A glutamate on a target helix stands out in this site: the starting minibinder meets it with a lysine, an arginine and a phenylalanine. The target is a WXG100 family type VII secretion target from Streptomyces, and the 90-residue binder lays its β-strands against helices rich in leucine and alanine.

Target sequence: MADPKQVVYDFNAADALSKALGLAYDKITALAELRAGQRTAQLEQVGREWRGGKRQQFDSEFNAQQAALGRLAKEVIGIQAKVNHATDQANKARAALLKNPEGN

Starting binder: DNNPLEITEDGNKAEVYDKDKDRTFTAINIKGKIYLYLVFDGYVFVIALDGNIYIYKVDDDVEVELYEDKDGNIKLTIEDKDYEKIYLIQ

Backbone model:
Amino acid sequence: MADPKQVVYDFNAADALSKALGLAYDKITALAELRAGQRTAQLEQVGREWRGGKRQQFDSEFNAQQAALGRLAKEVIGIQAKVNHATDQANKARAALLKNPEGN
Amino acid sequence: DNNPLEITEDGNKAEVYDKDKDRTFTAINIKGKIYLYLVFDGYVFVIALDGNIYIYKVDDDVEVELYEDKDGNIKLTIEDKDYEKIYLIQ
């Protein structure tokens, strides 16, 4: 049971989440690069044999997915920054309580 | 100061609600593996930190859940007002 005068913040959960978000960012950016490389290799192998409307639709969907991965990576790092900021605020609140244990 | 995030933790799951964007980002630990998932930009993304990234195109206003069923399979449920779709993850 938490003391009502103490900061209630799950620092371990926040730290684990921040680390997971950082790893997710790395994973998302690596996937986007891998997909671009695989597409280049596939298009070099296919050459002139695959053309027309199905190819144009495939190109459009690929580009949309790559753009969405880029925006997701930015979102993930932004959420990580907000989590880290919340942790910093909770640390400051805890530090203030330690300097003023009367806590009124 | 204002904190735009609300973090709710329950057992193996942590939900992070971003008040500025009205969006939830969920982290879940299943069998010691960590998955992150969210609905973003017309897609559902599932990011297995030690595995693959799964991407499903969706319409707006879907609800998503990642869970372990009673047989030990990891499944993603995507639900909108008309349909429910269930995908095997891994």

All structures and outcomes here are computed predictions, with no experiment behind them. Each step changes the parent, meaning the best binder so far, and is compared with it.

## Step 1: Leu49

Leu49→Ile is predicted to be tolerated, with no gain, so the parent stays. In this binder loop, leucine rests on the target's Ala20 and Ala24. Isoleucine shifts to Leu23 and Ala24 and makes a backbone hydrogen bond to target Lys27, while binder Asp1 gains a hydrogen bond to target His85. New contacts need not add up to an advantage.

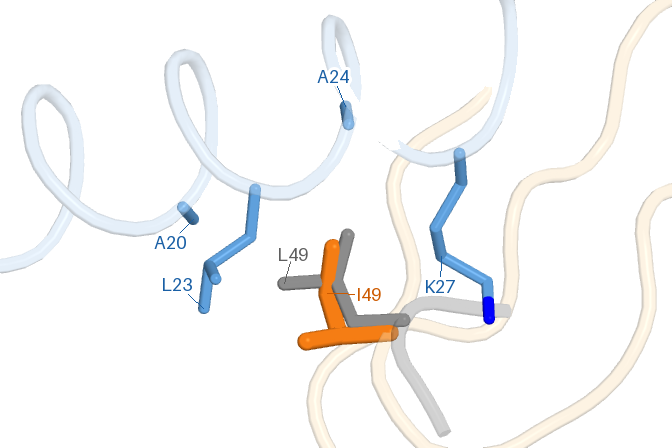
Leu49→Ile, with the old side chain in gray, the new one in orange and target Ala20, Leu23, Ala24 and Lys27 in blue. Dashes in these pictures mark polar contacts in a single prediction; the text follows the consensus of the predictions, so the two can differ.

## Step 2: Phe40

Phe40→Leu leaves the modelled interaction about as strong as before and is not kept. The ring on strand 4 lies against target Arg71, Leu72 and Glu75. Leucine loses Glu75 but holds the others, suggesting that a smaller hydrophobic group suffices.

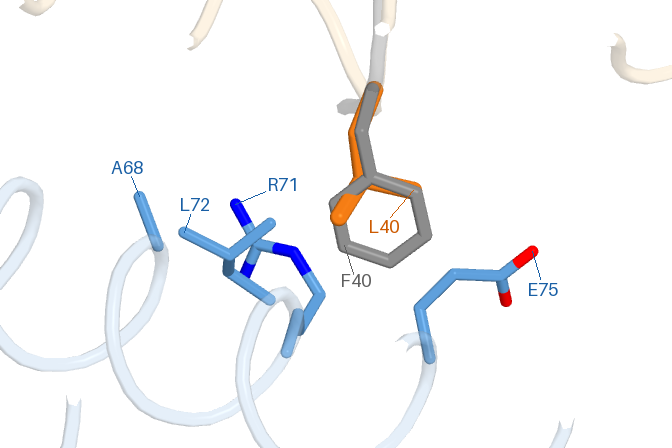
Phe40→Leu beside target Ala68, Arg71, Leu72 and Glu75.

## Step 3: Ala48

Ala48→Ser is predicted to be neutral, and the parent stands. Either side chain on strand 5 only grazes target Lys27. Elsewhere, binder Glu9 settles against target Ala13 and binder Lys21 nears the similarly charged target Lys82, with no evident net effect.

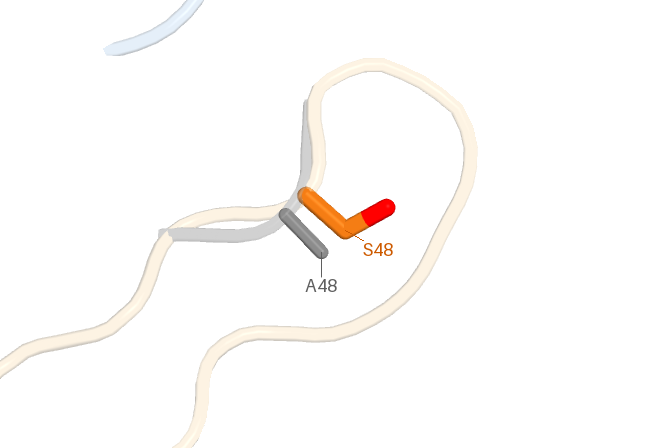
Ala48→Ser, with no target residue near enough to draw.

## Step 4: Glu15 and Phe25

Glu15→Thr + Phe25→Tyr is expected to enhance affinity, and this design becomes the parent. On strand 3, phenylalanine contacts target Leu21, whereas tyrosine lies against Glu75 and Ile79 and hydrogen-bonds to Glu75. A ring bearing a hydroxyl suits this border between nonpolar and charged surface. On strand 2, Glu15 has no lasting contact and threonine just brushes target Leu17.

Binder Ile7 also gains contact with target Tyr9 and Ala14, binder Ala14 meets target Ala13, and binder Asp18 is no longer near the negative charge of Glu75. Tyrosine seems the likelier contributor, but neither change is tested alone.

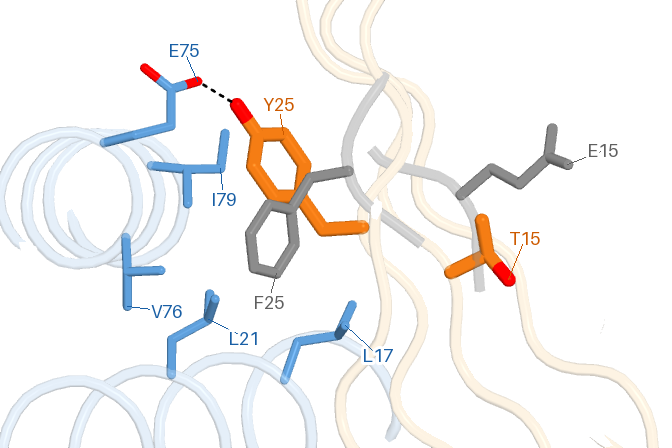
Glu15→Thr + Phe25→Tyr with target Leu17, Leu21, Glu75, Val76 and Ile79.

## Step 5: Leu38

Leu38→Arg is predicted to be severely damaging and is rejected. Leucine on strand 4 sits against target Leu72, while the arginine variant cannot be placed reliably on the target. A likely cause is the cost of burying a charge in a hydrophobic contact.

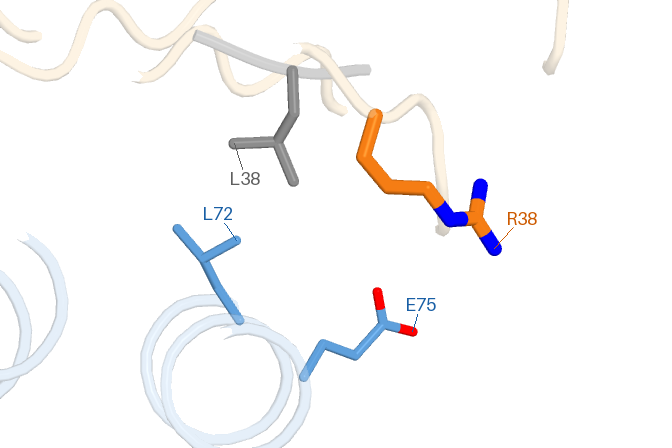
Leu38→Arg near target Leu72 and Glu75.

## Step 6: Leu36, Leu38 and Leu49

With Leu36→Val + Leu38→Tyr + Leu49→Phe, the modelled interaction gets far weaker, so the leucines stay. In the parent, Leu36 touches target Leu21, Leu38 touches target Leu72, and Leu49 covers target Ala20, Leu23 and Ala24. The variant has no dependable binding arrangement. Shortening one side chain while enlarging the others may spoil the fit, though no single change can be blamed.

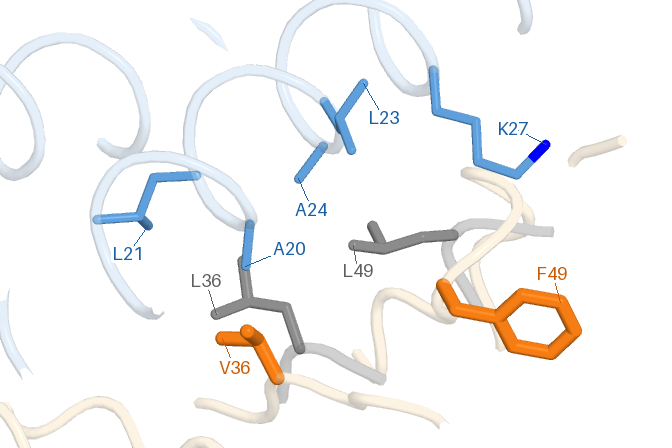
Leu36→Val + Leu49→Phe, overlaid on the parent's pose, with target Ala20, Leu21, Leu23, Ala24 and Lys27.

## Step 7: Ile7

Ile7→Thr is expected to reduce affinity sharply and is dropped. Isoleucine on strand 1 nestles against target Tyr9, Ala13 and Ala14, but the smaller, more polar threonine only skims Asp10 and Ala13. Binder Leu5 trades target Lys82 and Val83 for Ala14, and binder Asn3 and Pro4 reach target Tyr9 and Ala86, respectively. These contacts apparently cannot replace the lost hydrophobic packing.

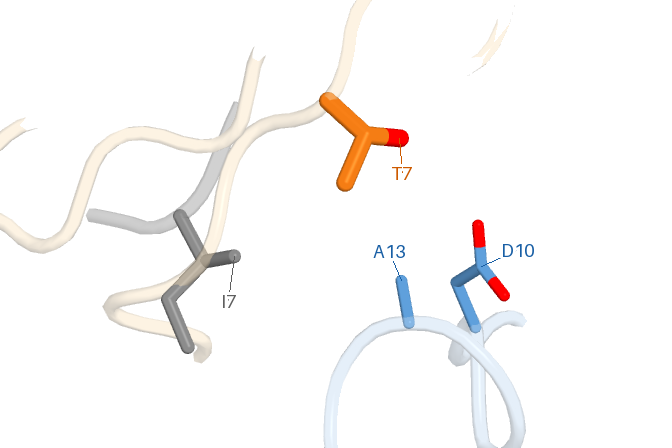
Ile7→Thr near target Asp10 and Ala13, with the parent overlaid on the new pose.

## Step 8: Ile7 and Val16

Ile7→Ala + Val16→Met is predicted to be highly damaging and is discarded. In the parent, Ile7 covers the patch around target Tyr9, and Val16 on strand 2 fits against target Leu17, Ile79 and Val83. No trustworthy complex emerges for the variant. Alanine may leave a gap, methionine may crowd its neighbours, or both.

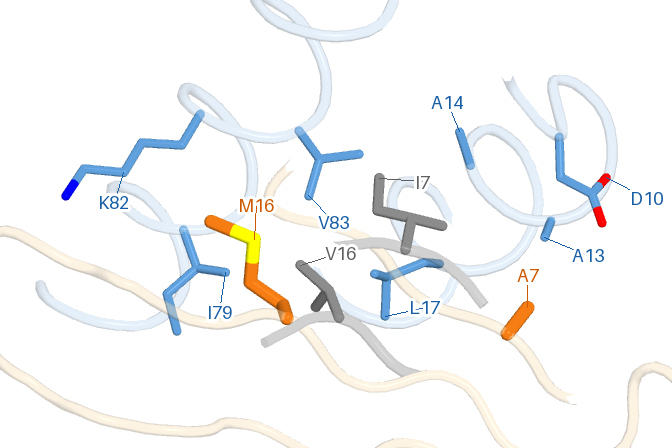
Ile7→Ala + Val16→Met among target Asp10, Ala13, Ala14, Leu17, Ile79, Lys82 and Val83.

## Step 9: Glu9

Glu9→Gln makes the modelled interaction stronger and is carried forward. The glutamate on strand 1 lies close to target Asp10, another negative charge. Glutamine is similar in size but neutral, and it rests on target Ala13. Relief of charge repulsion is a plausible explanation.

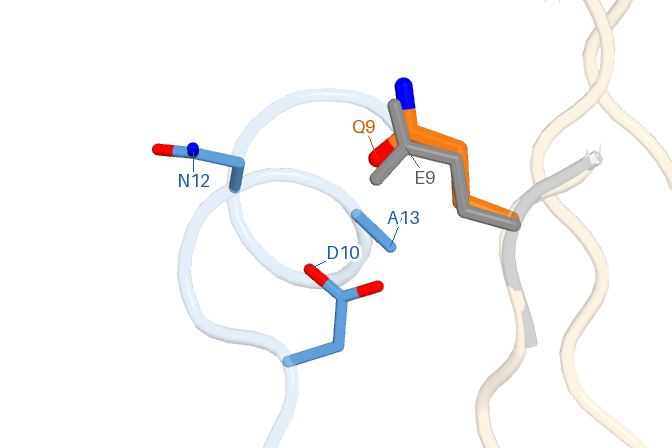
Glu9→Gln beside target Asp10, Asn12 and Ala13.

## Step 10: Asp18 and Phe40

Asp18→Phe + Phe40→Asp is expected to reduce affinity greatly, and the parent is retained. The changes remove the aspartate that forms a salt bridge with target Lys82 and the ring that covers target Arg71, Leu72 and Glu75. The variant's placement is uncertain. Either loss could matter, as could a new negative charge near Glu75.

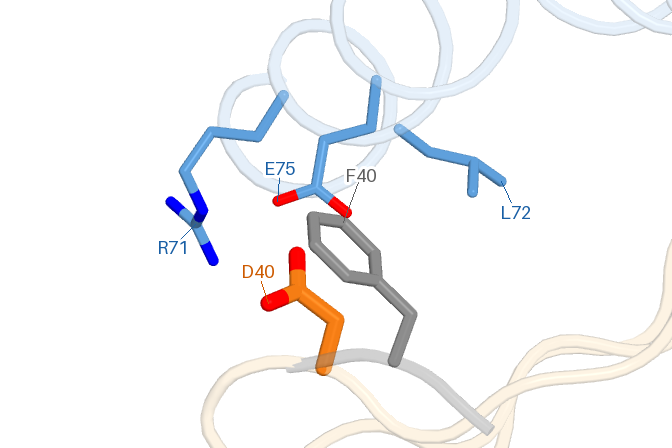
Phe40→Asp with target Arg71, Leu72 and Glu75.

## Step 11: Ile34, Ala48 and Glu63

Ile34→Pro + Ala48→Asp + Glu63→Lys is predicted to be advantageous, and all three enter the parent. Position 34 on strand 4 loses a faint contact with target Ala20, position 48 still only grazes target Lys27, and position 63 on strand 7 has no persistent contact either way. The contacts do not explain the gain, and credit cannot be divided.

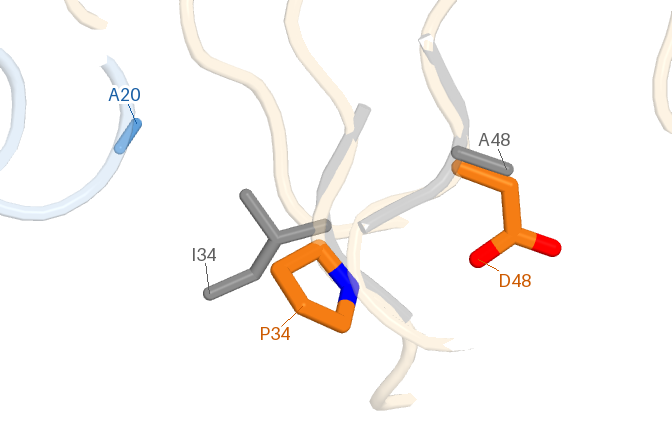
Ile34→Pro + Ala48→Asp with target Ala20.

## Step 12: Asp59

Asp59→Lys leaves expected affinity essentially unchanged and is not adopted. Neither residue in this binder loop consistently reaches the target, which probably explains why reversing the charge matters so little.

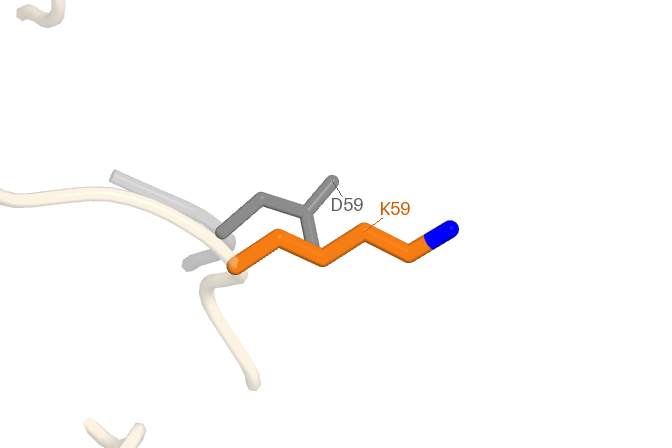
Asp59→Lys, with no target residue within drawing range.

## Step 13: Arg23

After Arg23→Ile the modelled interaction gets weaker, so arginine stays. From strand 3 it lies along target Glu75 and forms a salt bridge, whereas isoleucine hardly reaches that residue. Binder Tyr25 also loses its hydrogen bond and packing with Glu75. Fresh contacts from binder Leu5 and Asp18 to target Ile79, and from binder Lys21 to Glu75, seem not to compensate.

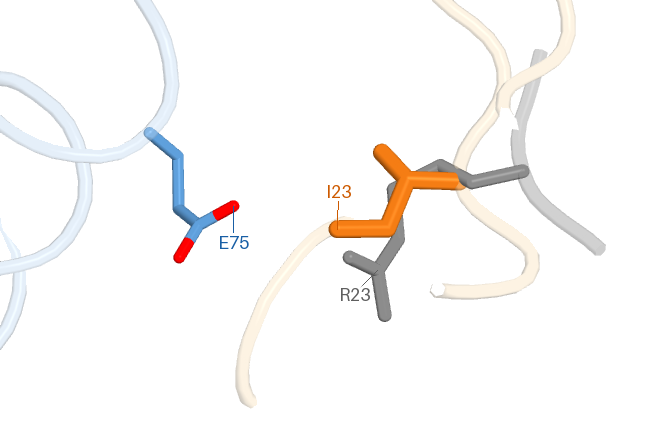
Arg23→Ile next to target Glu75.

## Step 14: Leu5

Leu5→Trp is predicted to be very damaging and is set aside. Leucine on strand 1 leans on target Lys82 and Val83, but with tryptophan no convincing bound position is found. The large, rigid indole may not fit the available space.

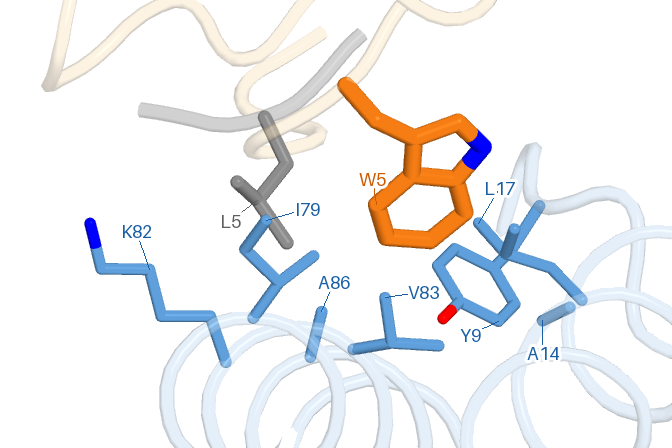
Leu5→Trp among target Tyr9, Ala14, Leu17, Ile79, Lys82, Val83 and Ala86.

## Step 15: Asp41

Asp41→Leu is predicted to be tolerated without benefit, leaving the parent in place. The loop aspartate touches target Arg71 and forms a salt bridge with it, while leucine contacts both Arg71 and Ala68. Added nonpolar packing may offset the lost charge pair.

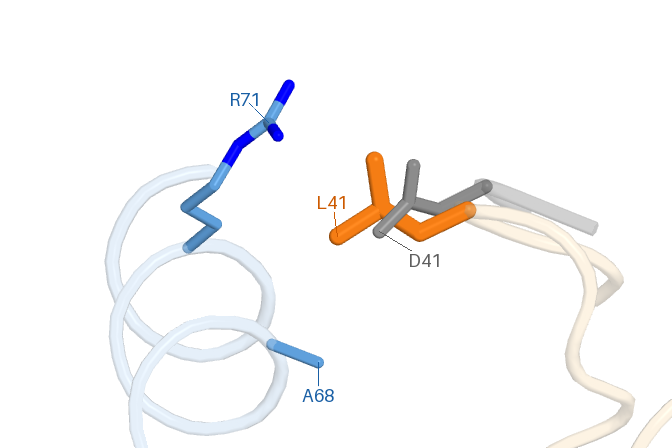
Asp41→Leu beside target Ala68 and Arg71.

## Step 16: Tyr25 and Phe45

Tyr25→Met + Phe45→Trp is expected to reduce affinity substantially and is not kept. Methionine touches target Leu21 and Ile79 but gives up tyrosine's hydrogen bond and packing with Glu75. On strand 5, tryptophan extends phenylalanine's contact with target Leu72 to Ala68 and Leu69.

Binder Ile7 gains target Leu17, but binder Val16 loses target Ile79 and Val83, and binder Gln9 loses a hydrogen bond to the backbone of target Ala13. The losses appear to outweigh the gains, and either change could be responsible.

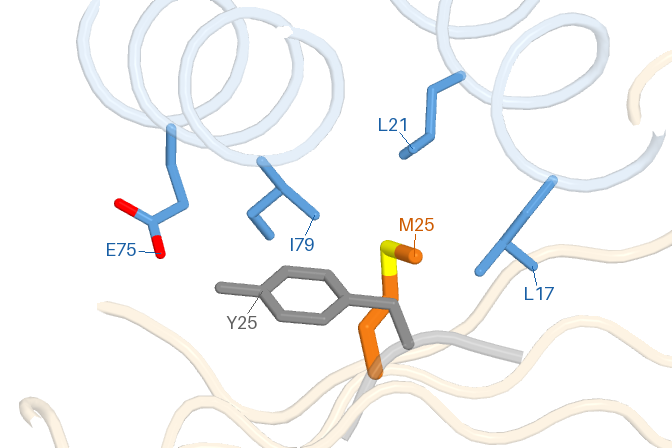
Tyr25→Met with target Leu17, Leu21, Glu75 and Ile79.

## The resulting design

The best design is the one from step 11, carrying Glu9→Gln + Glu15→Thr + Phe25→Tyr + Ile34→Pro + Ala48→Asp + Glu63→Lys. Its modelled interaction is far stronger than the starting binder's, and its interface is predicted with confidence.

Final binder: DNNPLEITQDGNKATVYDKDKDRTYTAINIKGKPYLYLVFDGYVFVIDLDGNIYIYKVDDDVKVELYEDKDGNIKLTIEDKDYEKIYLIQ

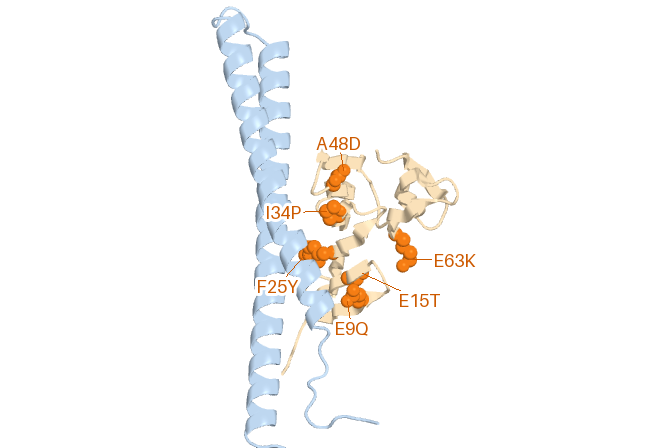
The whole final complex, with the target in pale blue, the binder in pale orange and side chains that differ from the start as orange spheres.

## What this target wants

The predictions favor a closely fitting hydrophobic sheet face. Binder Leu5, Ile7 and Val16 cover the region around target Tyr9, Leu17 and Val83. Binder Leu38, Phe40 and Phe45 gather on target Leu72, while binder Leu36, Ile47, Leu49 and Ile53 follow the target helix from Ala20 to Leu31. Leucine at 40 and isoleucine at 49 are acceptable alternatives.

Around that face, the models favor complementary polar groups: binder Arg23 and Tyr25 at target Glu75, and neutral Gln9 rather than an acid near target Asp10. Binder Asp18 pairs with target Lys82, though its value is not isolated, and the salt bridge from binder Asp41 can be traded for nonpolar packing.

The predictions argue against arginine at binder position 38, tryptophan at 5, a smaller polar residue at 7 and isoleucine at 23. Combinations that add aromatic bulk at 38, 45 or 49, or an acid at 40, also fare poorly, although the individual effects remain unresolved.